The target was peptide deformylase from Alphaproteobacteria.

Target sequence: MPDDPILPIDDPLLSQPSRPVEAIDADIKQLASMMFTVMDREQGAGLAAVQIGVPLRLVVIDMPDSSEKWHRFAMVNPEIVERSKELVVGQEGCLSMPGYGIPVPRHKEVAVSYMDLEGERHLLHATGPLAICVQHEVDHVDGVLFFDRVSSLRRQRARDYFRKVRRRHEVRIS

Starting minibinder sequence: MNKEYEKVMSPRAKELVKEFLKILKKYPELSHKEKFEALAKLAKEFGLTDKRKIRFYFNYALSII

Here is the predicted structure of the unmutated complex.
Amino acid sequence: MPDDPILPIDDPLLSQPSRPVEAIDADIKQLASMMFTVMDREQGAGLAAVQIGVPLRLVVIDMPDSSEKWHRFAMVNPEIVERSKELVVGQEGCLSMPGYGIPVPRHKEVAVSYMDLEGERHLLHATGPLAICVQHEVDHVDGVLFFDRVSSLRRQRARDYFRKVRRRHEVRIS
Amino acid sequence: MNKEYEKVMSPRAKELVKEFLKILKKYPELSHKEKFEALAKLAKEFGLTDKRKIRFYFNYALSII
């Protein structure tokens, strides 16, 4: 496992839609297992496969819902099929852009259709923090970043911040 | 403020986060790993040892910093 397998937020791969998983085989199960390990190591609540350089529609999540029930699971080929009218705004960050968060509007509740790692279909009604996380991770596999969902001014501020932070942290070679 | 996250946190968890934020202000140079280790140590003093919940509190705290 590379020292830091998580791609930075400006990697072009993160802005491209991921391919569907065509078969849930041992390689997909191993990928999901590795994704849980990476997510846990980085203290994350969700991770998309594309964030570790694998552009497949696979995400892992470990979050509570509004009833304080904990959900730890993988979603293969997730698709949001229902969205509440009510929006909530909350500060979001991403493992691909550590140390930066911005307020993002999200649907308060969503219904997500997905396959589990055993090939069984589910329809999950996500609420509370789980709903926010599901939307965040499904966006990743659609090639949509959290700052793509804010005003153009806030989006430009996020890009400017990341360019400045990367420039300061990179070793200068002149 | 992230209201959806606060709704699933106990008063003790909210107090833990308040104390953690004081640590982050005092030691702004801490790495991501060091920040989590500081929260985990503080959480133990609060009697909170569930790693999933500590991770959730960590992410909440970072979202409101």

Every structure and binding outcome here was computed, and none was measured.

The first variant put leucine in place of the binder's Phe56, a helix 4 residue that lay against target Met63, Pro64, Trp70 and Pro129. Due to this swap, the predicted interaction was undermined. Leucine reached only Met63 and Pro64, which suggested that this nonpolar patch suited a broad aromatic ring.

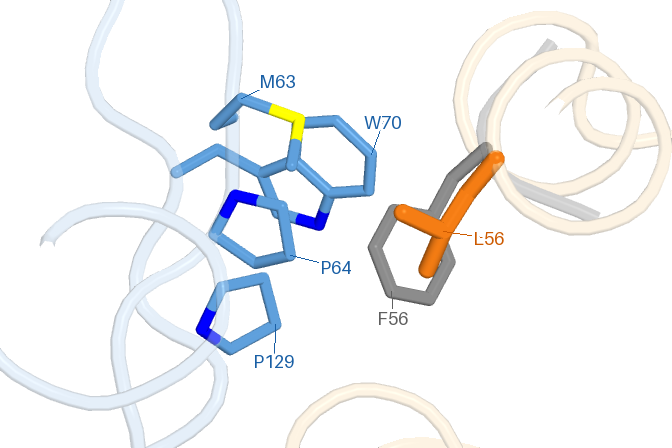
Leucine in place of Phe56, with the old side chain gray, the new one orange, and target Met63, Pro64, Trp70 and Pro129 blue. The close-ups each come from a single predicted structure, whose polar contacts are dashed; the text follows the consensus of the predictions, so the two can differ.

Next came glutamate in place of Arg52, which formed a salt bridge with target Asp62 and rested on Trp70. Relative to the starting design, this made a far poorer predicted binder. No reliable bound arrangement emerged, plausibly because one negative charge would now face another.

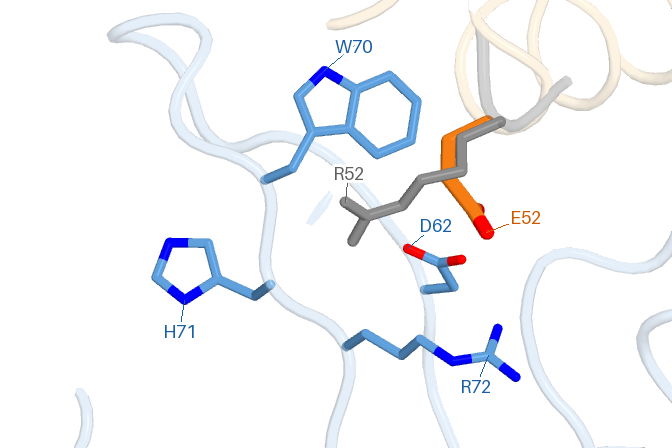
Glutamate in place of Arg52, overlaid on the earlier pose near target Asp62, Trp70 and Arg72.

Leucine in place of Val8 was paired with lysine in place of Arg55. Val8 touched target Ser66, Glu68 and Pro129, while Arg55 bridged to target Asp40 and Asp62 and hydrogen-bonded to Gln43. The pair disfavored modelled binding. Leucine reached target Pro64, but lysine lost the Asp40 bridge, a possible cost that this variant alone could not establish.

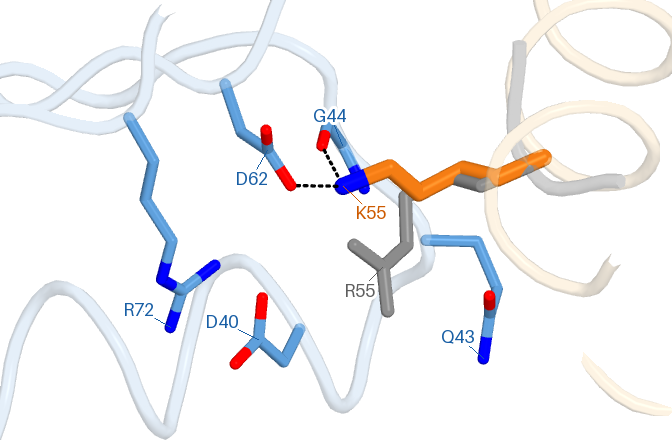
Lysine in place of Arg55, near target Asp40, Gln43, Gly44 and Asp62.

Another variant put asparagine in place of Glu4, lysine in place of Arg52 and proline in place of Ser63. On the target, Glu4 touched Val88, Gly128 and Ile132, Arg52 held Asp62 and Trp70, and Ser63 met Gln91. Against the starting design, the variant lost on predicted affinity. Lysine kept the salt bridge, but the binder shifted and its Val8 left target Pro129. No single swap could be blamed.

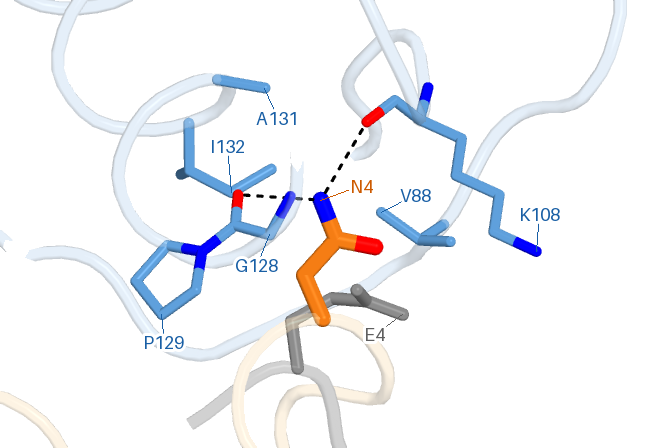
Asparagine in place of Glu4, near target Val88, Lys108, Gly128 and Ile132.

Leucine in place of Val8, beside target Ser66, Glu68 and Pro129, was then checked alone. In silico it looked like an upgrade, and it became the best design so far. The longer side chain traded Ser66 for target Pro64, probably a better nonpolar fit, and binder Lys53 gained a salt bridge to Glu68. This implicated Lys55 in the earlier pair's loss.

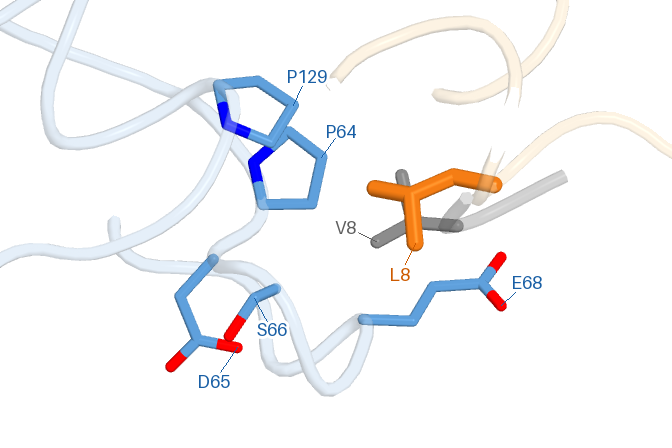
Leucine in place of Val8, near target Pro64, Ser66, Glu68 and Pro129.

Methionine in place of Phe58, alanine in place of Ser63 and threonine in place of Ile64 came together. Phe58 leaned on target Gln43, and the other two on target Gln91, with Ser63 also reaching Glu92. The set appeared detrimental to predicted binding. Positions 58 and 64 lost steady contact and alanine kept only Gln91, so thinner packing along helix 4 was a likely cause.

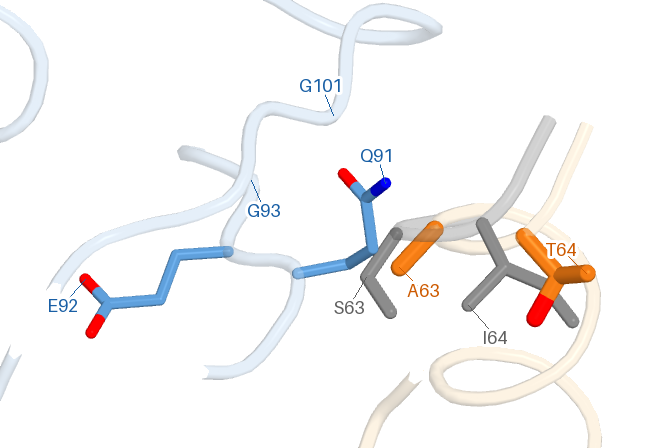
Alanine in place of Ser63 and threonine in place of Ile64, near target Gln91 and Glu92.

Glycine in place of Met1 accompanied phenylalanine in place of Leu48. Met1 only grazed target Val89, Gly90 and Gln91, and Leu48, in a loop, had no lasting target contact. With these swaps the predicted interaction was reinforced, and both were carried forward. Neither new residue added a contact, so the interface did not explain the gain.

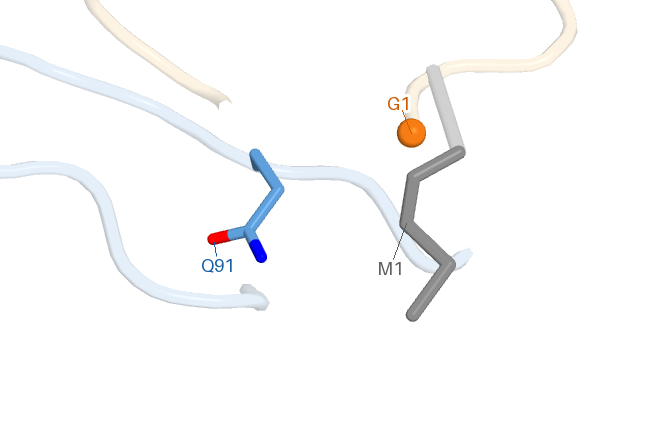
Glycine in place of Met1, near target Gln91.

Leucine in place of Lys35 changed a helix 3 residue that just brushed target Gly99. Relative to the best design so far, it made a poorer predicted binder. Leucine had no stable partner, and nearby binder His32 exchanged its hydrogen bond to the target's Glu42 backbone for contact with Pro98, perhaps an unfavorable trade.

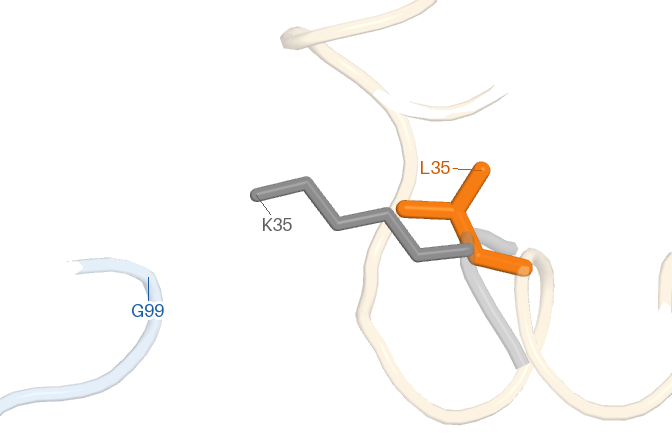
Leucine in place of Lys35, near target Gly99.

The next variant carried aspartate in place of Ser10, asparagine in place of Ser63 and glutamine in place of Ile64. Ser10 had no steady target contact, whereas the other two lay against target Gln91. Together they had a roughly neutral influence on modelled binding and were not kept. Asn63 added a hydrogen bond to the target's Gly93 backbone, which was either worth little or offset by the other swaps.

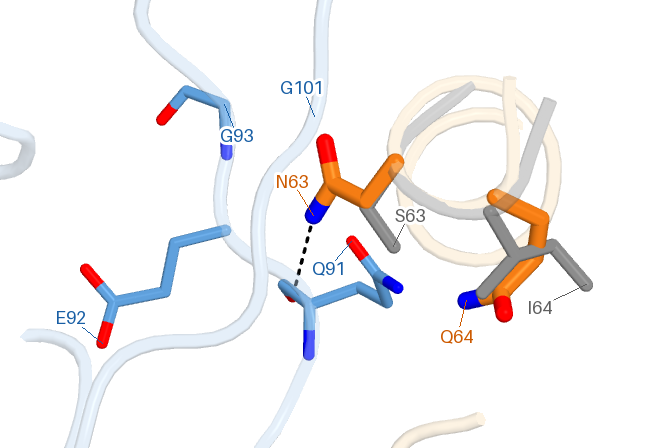
Asparagine in place of Ser63 and glutamine in place of Ile64, near target Gln91, Glu92 and Gly93.

Valine in place of Leu8 was combined with lysine in place of Arg55. On the target, Leu8 covered Pro64, Glu68 and Pro129, and Arg55 bridged Asp40 and Asp62. Against the best design so far, the variant lost heavily on predicted affinity. Valine gave up Pro64, and binder Lys53 lost its bridge to Glu68. Lys55 kept both aspartate bridges this time, so any cost of lysine probably involved more than charge, perhaps arginine's broader hydrogen-bonding group.

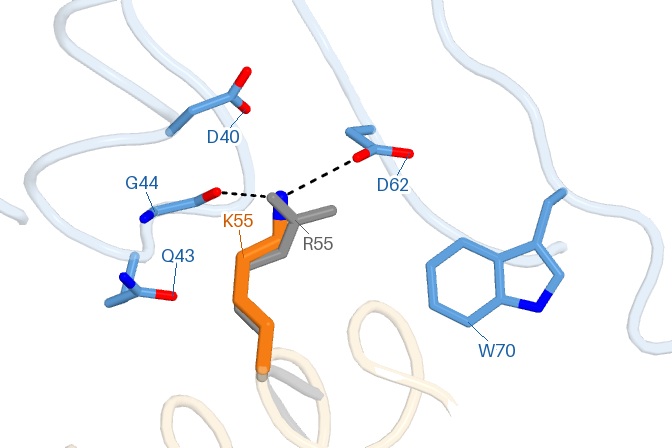
Lysine in place of Arg55, near target Asp40, Gln43, Gly44 and Asp62.

Tyrosine in place of Leu8 and leucine in place of Arg55 again altered the residues facing the target's two prolines and two aspartates. The pair appeared strongly detrimental to computed binding. The binder could not be placed with confidence. Removing the positive charge was a plausible cause, although tyrosine's bulk may also have mattered.

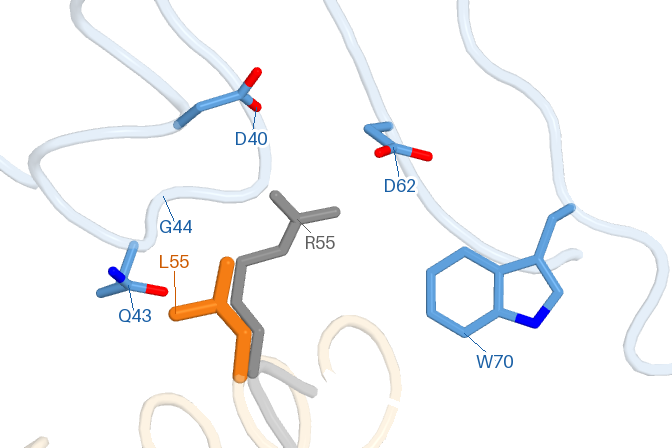
Leucine in place of Arg55, overlaid on the earlier pose near target Asp40, Gln43 and Asp62.

Valine in place of Tyr5, lysine in place of Leu8 and arginine in place of His32 followed. On the target, Tyr5 touched Met63 and Pro129, Leu8 sat on Pro64, Glu68 and Pro129, and His32 bonded to the Glu42 backbone. Due to these swaps, the predicted interaction was badly undermined. Arginine preserved the backbone bond, but binder positions 4, 5 and 8 lost nearly all their packing, pointing to a loosened helix 1.

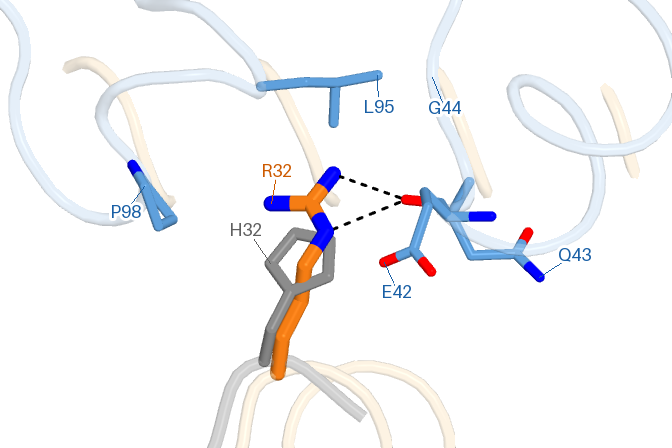
Arginine in place of His32, near target Glu42, Gln43 and Pro98.

Leucine in place of Phe56 was joined by arginine in place of Phe58. The first ring covered target Met63, Pro64 and Pro129, and the second met target Gln43. Compared with the best design so far, this made a much poorer predicted binder. Arginine bonded to the Gln43 backbone, but leucine missed Met63, and binder His32 and Lys53 lost their polar links. The result fitted a preference for phenylalanine at 56 without isolating it.

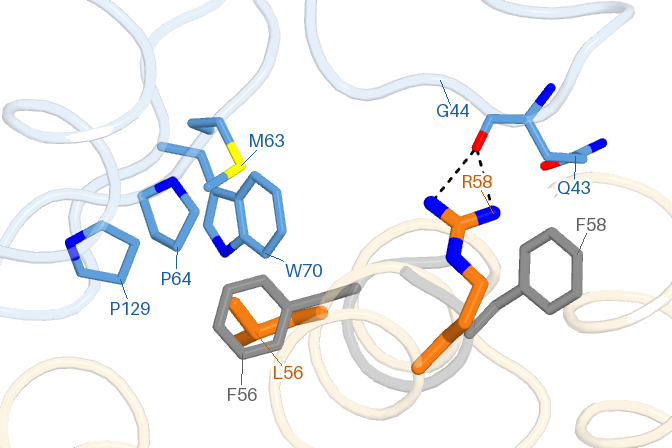
Leucine in place of Phe56 and arginine in place of Phe58, near target Gln43, Met63, Pro64 and Pro129.

In helix 3, tyrosine in place of His32 came with threonine in place of Phe36, changing residues that contacted target Glu42 and Gln43, respectively. These swaps disfavored predicted binding. Both partners were retained and tyrosine reached target Pro98, though binder Phe56 slipped off target Met63. The contacts offered no clear explanation.

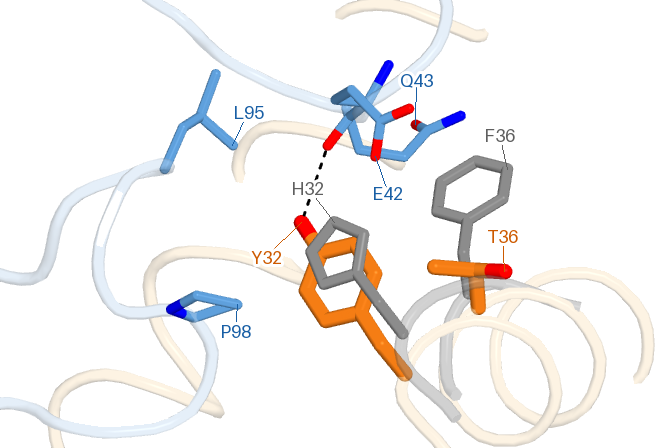
Tyrosine in place of His32 and threonine in place of Phe36, near target Glu42, Gln43 and Pro98.

Asparagine in place of Tyr27 was tried with asparagine in place of Ser63 and glutamine in place of Ile64. Tyr27 sat in a loop without steady target contact, while the other two touched target Gln91. The variant won on predicted affinity and became the best design so far. Asn63 hydrogen-bonded to Gln91 and the target's Gly93 backbone, Gln64 stayed against Gln91, and binder Tyr5 regained target Ile132. Because the same swaps at 63 and 64 had only tied alongside Asp10, the difference seemed to lie in adding Asn27 or keeping Ser10, though neither position engaged the target.

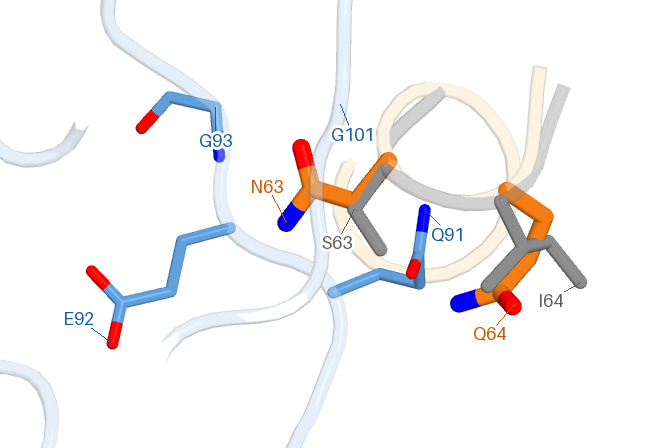
Asparagine in place of Ser63 and glutamine in place of Ile64, beside target Gln91, Glu92 and Gly93.

Glutamate in place of Arg52 and lysine in place of Arg55 changed both residues that bridged to target Asp62. Checked in silico, this looked like a major downgrade. As with Glu52 alone, no dependable binding position was found, again consistent with charge repulsion.

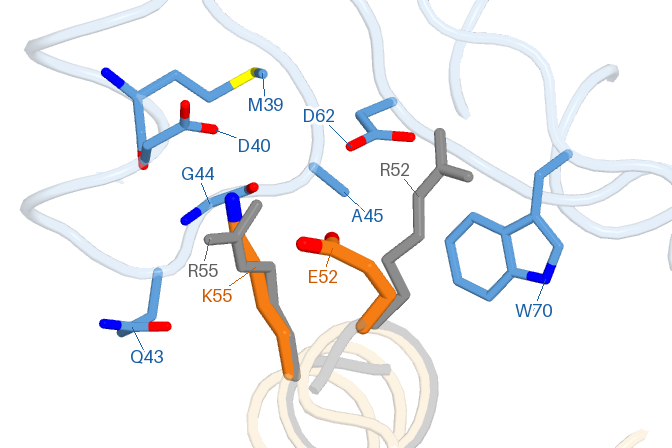
Glutamate in place of Arg52 and lysine in place of Arg55, overlaid on the earlier pose near target Asp40, Asp62 and Trp70.

Asparagine in place of Glu4 was paired with lysine in place of Leu8. Glu4 lay against target Val88, Gly128 and Ile132, and Leu8 against target Pro64, Glu68 and Pro129. The pair appeared highly detrimental to predicted binding. The binder shifted, neither new residue held contact, and its Tyr5 left target Met63 and Ile132. Helix 1 had probably lost its seat on this largely nonpolar surface.

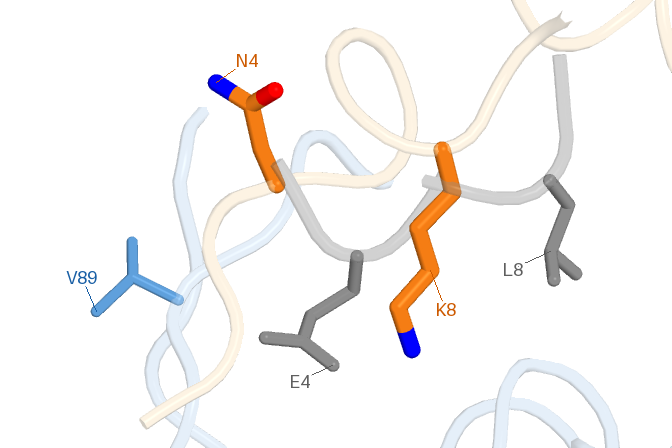
Asparagine in place of Glu4 and lysine in place of Leu8, with the old binder overlaid on the new pose near target Val89.

The best design overall, predicted to bind far better than the start, carried Gly1, Leu8, Asn27, Phe48, Asn63 and Gln64.

Final sequence: GNKEYEKLMSPRAKELVKEFLKILKKNPELSHKEKFEALAKLAKEFGFTDKRKIRFYFNYALNQI

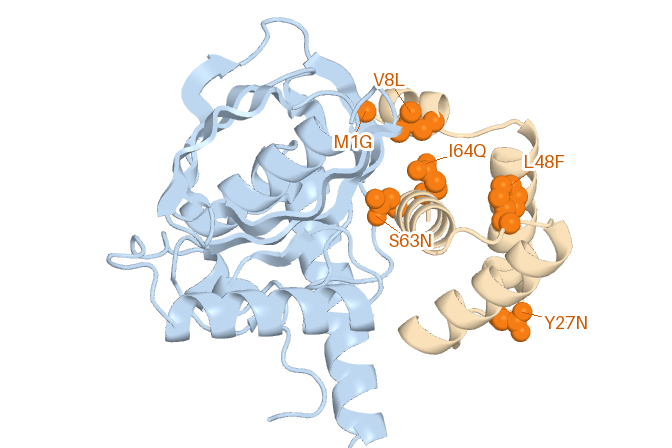
The final complex, with the target pale blue, the binder pale orange and the side chains that differ from the start as orange spheres.

The predictions favored a binder with arginines at 52 and 55 facing target Asp62 and Asp40, and with Tyr5, Leu8 and Phe56 covering the nonpolar patch around target Met63, Pro64 and Pro129. Leucine outdid valine at 8, and phenylalanine outdid leucine at 56. With support only from combined swaps, they also favored keeping binder Glu4, His32, Phe36 and Phe58, and accommodated amide side chains at 63 and 64 beside target Gln91 to Gly93. They disfavored a negative charge at binder position 52, lysine at 55 despite its matching charge, leucine at 35, and combinations that put lysine at 8 or stripped packing from helices 1 and 4.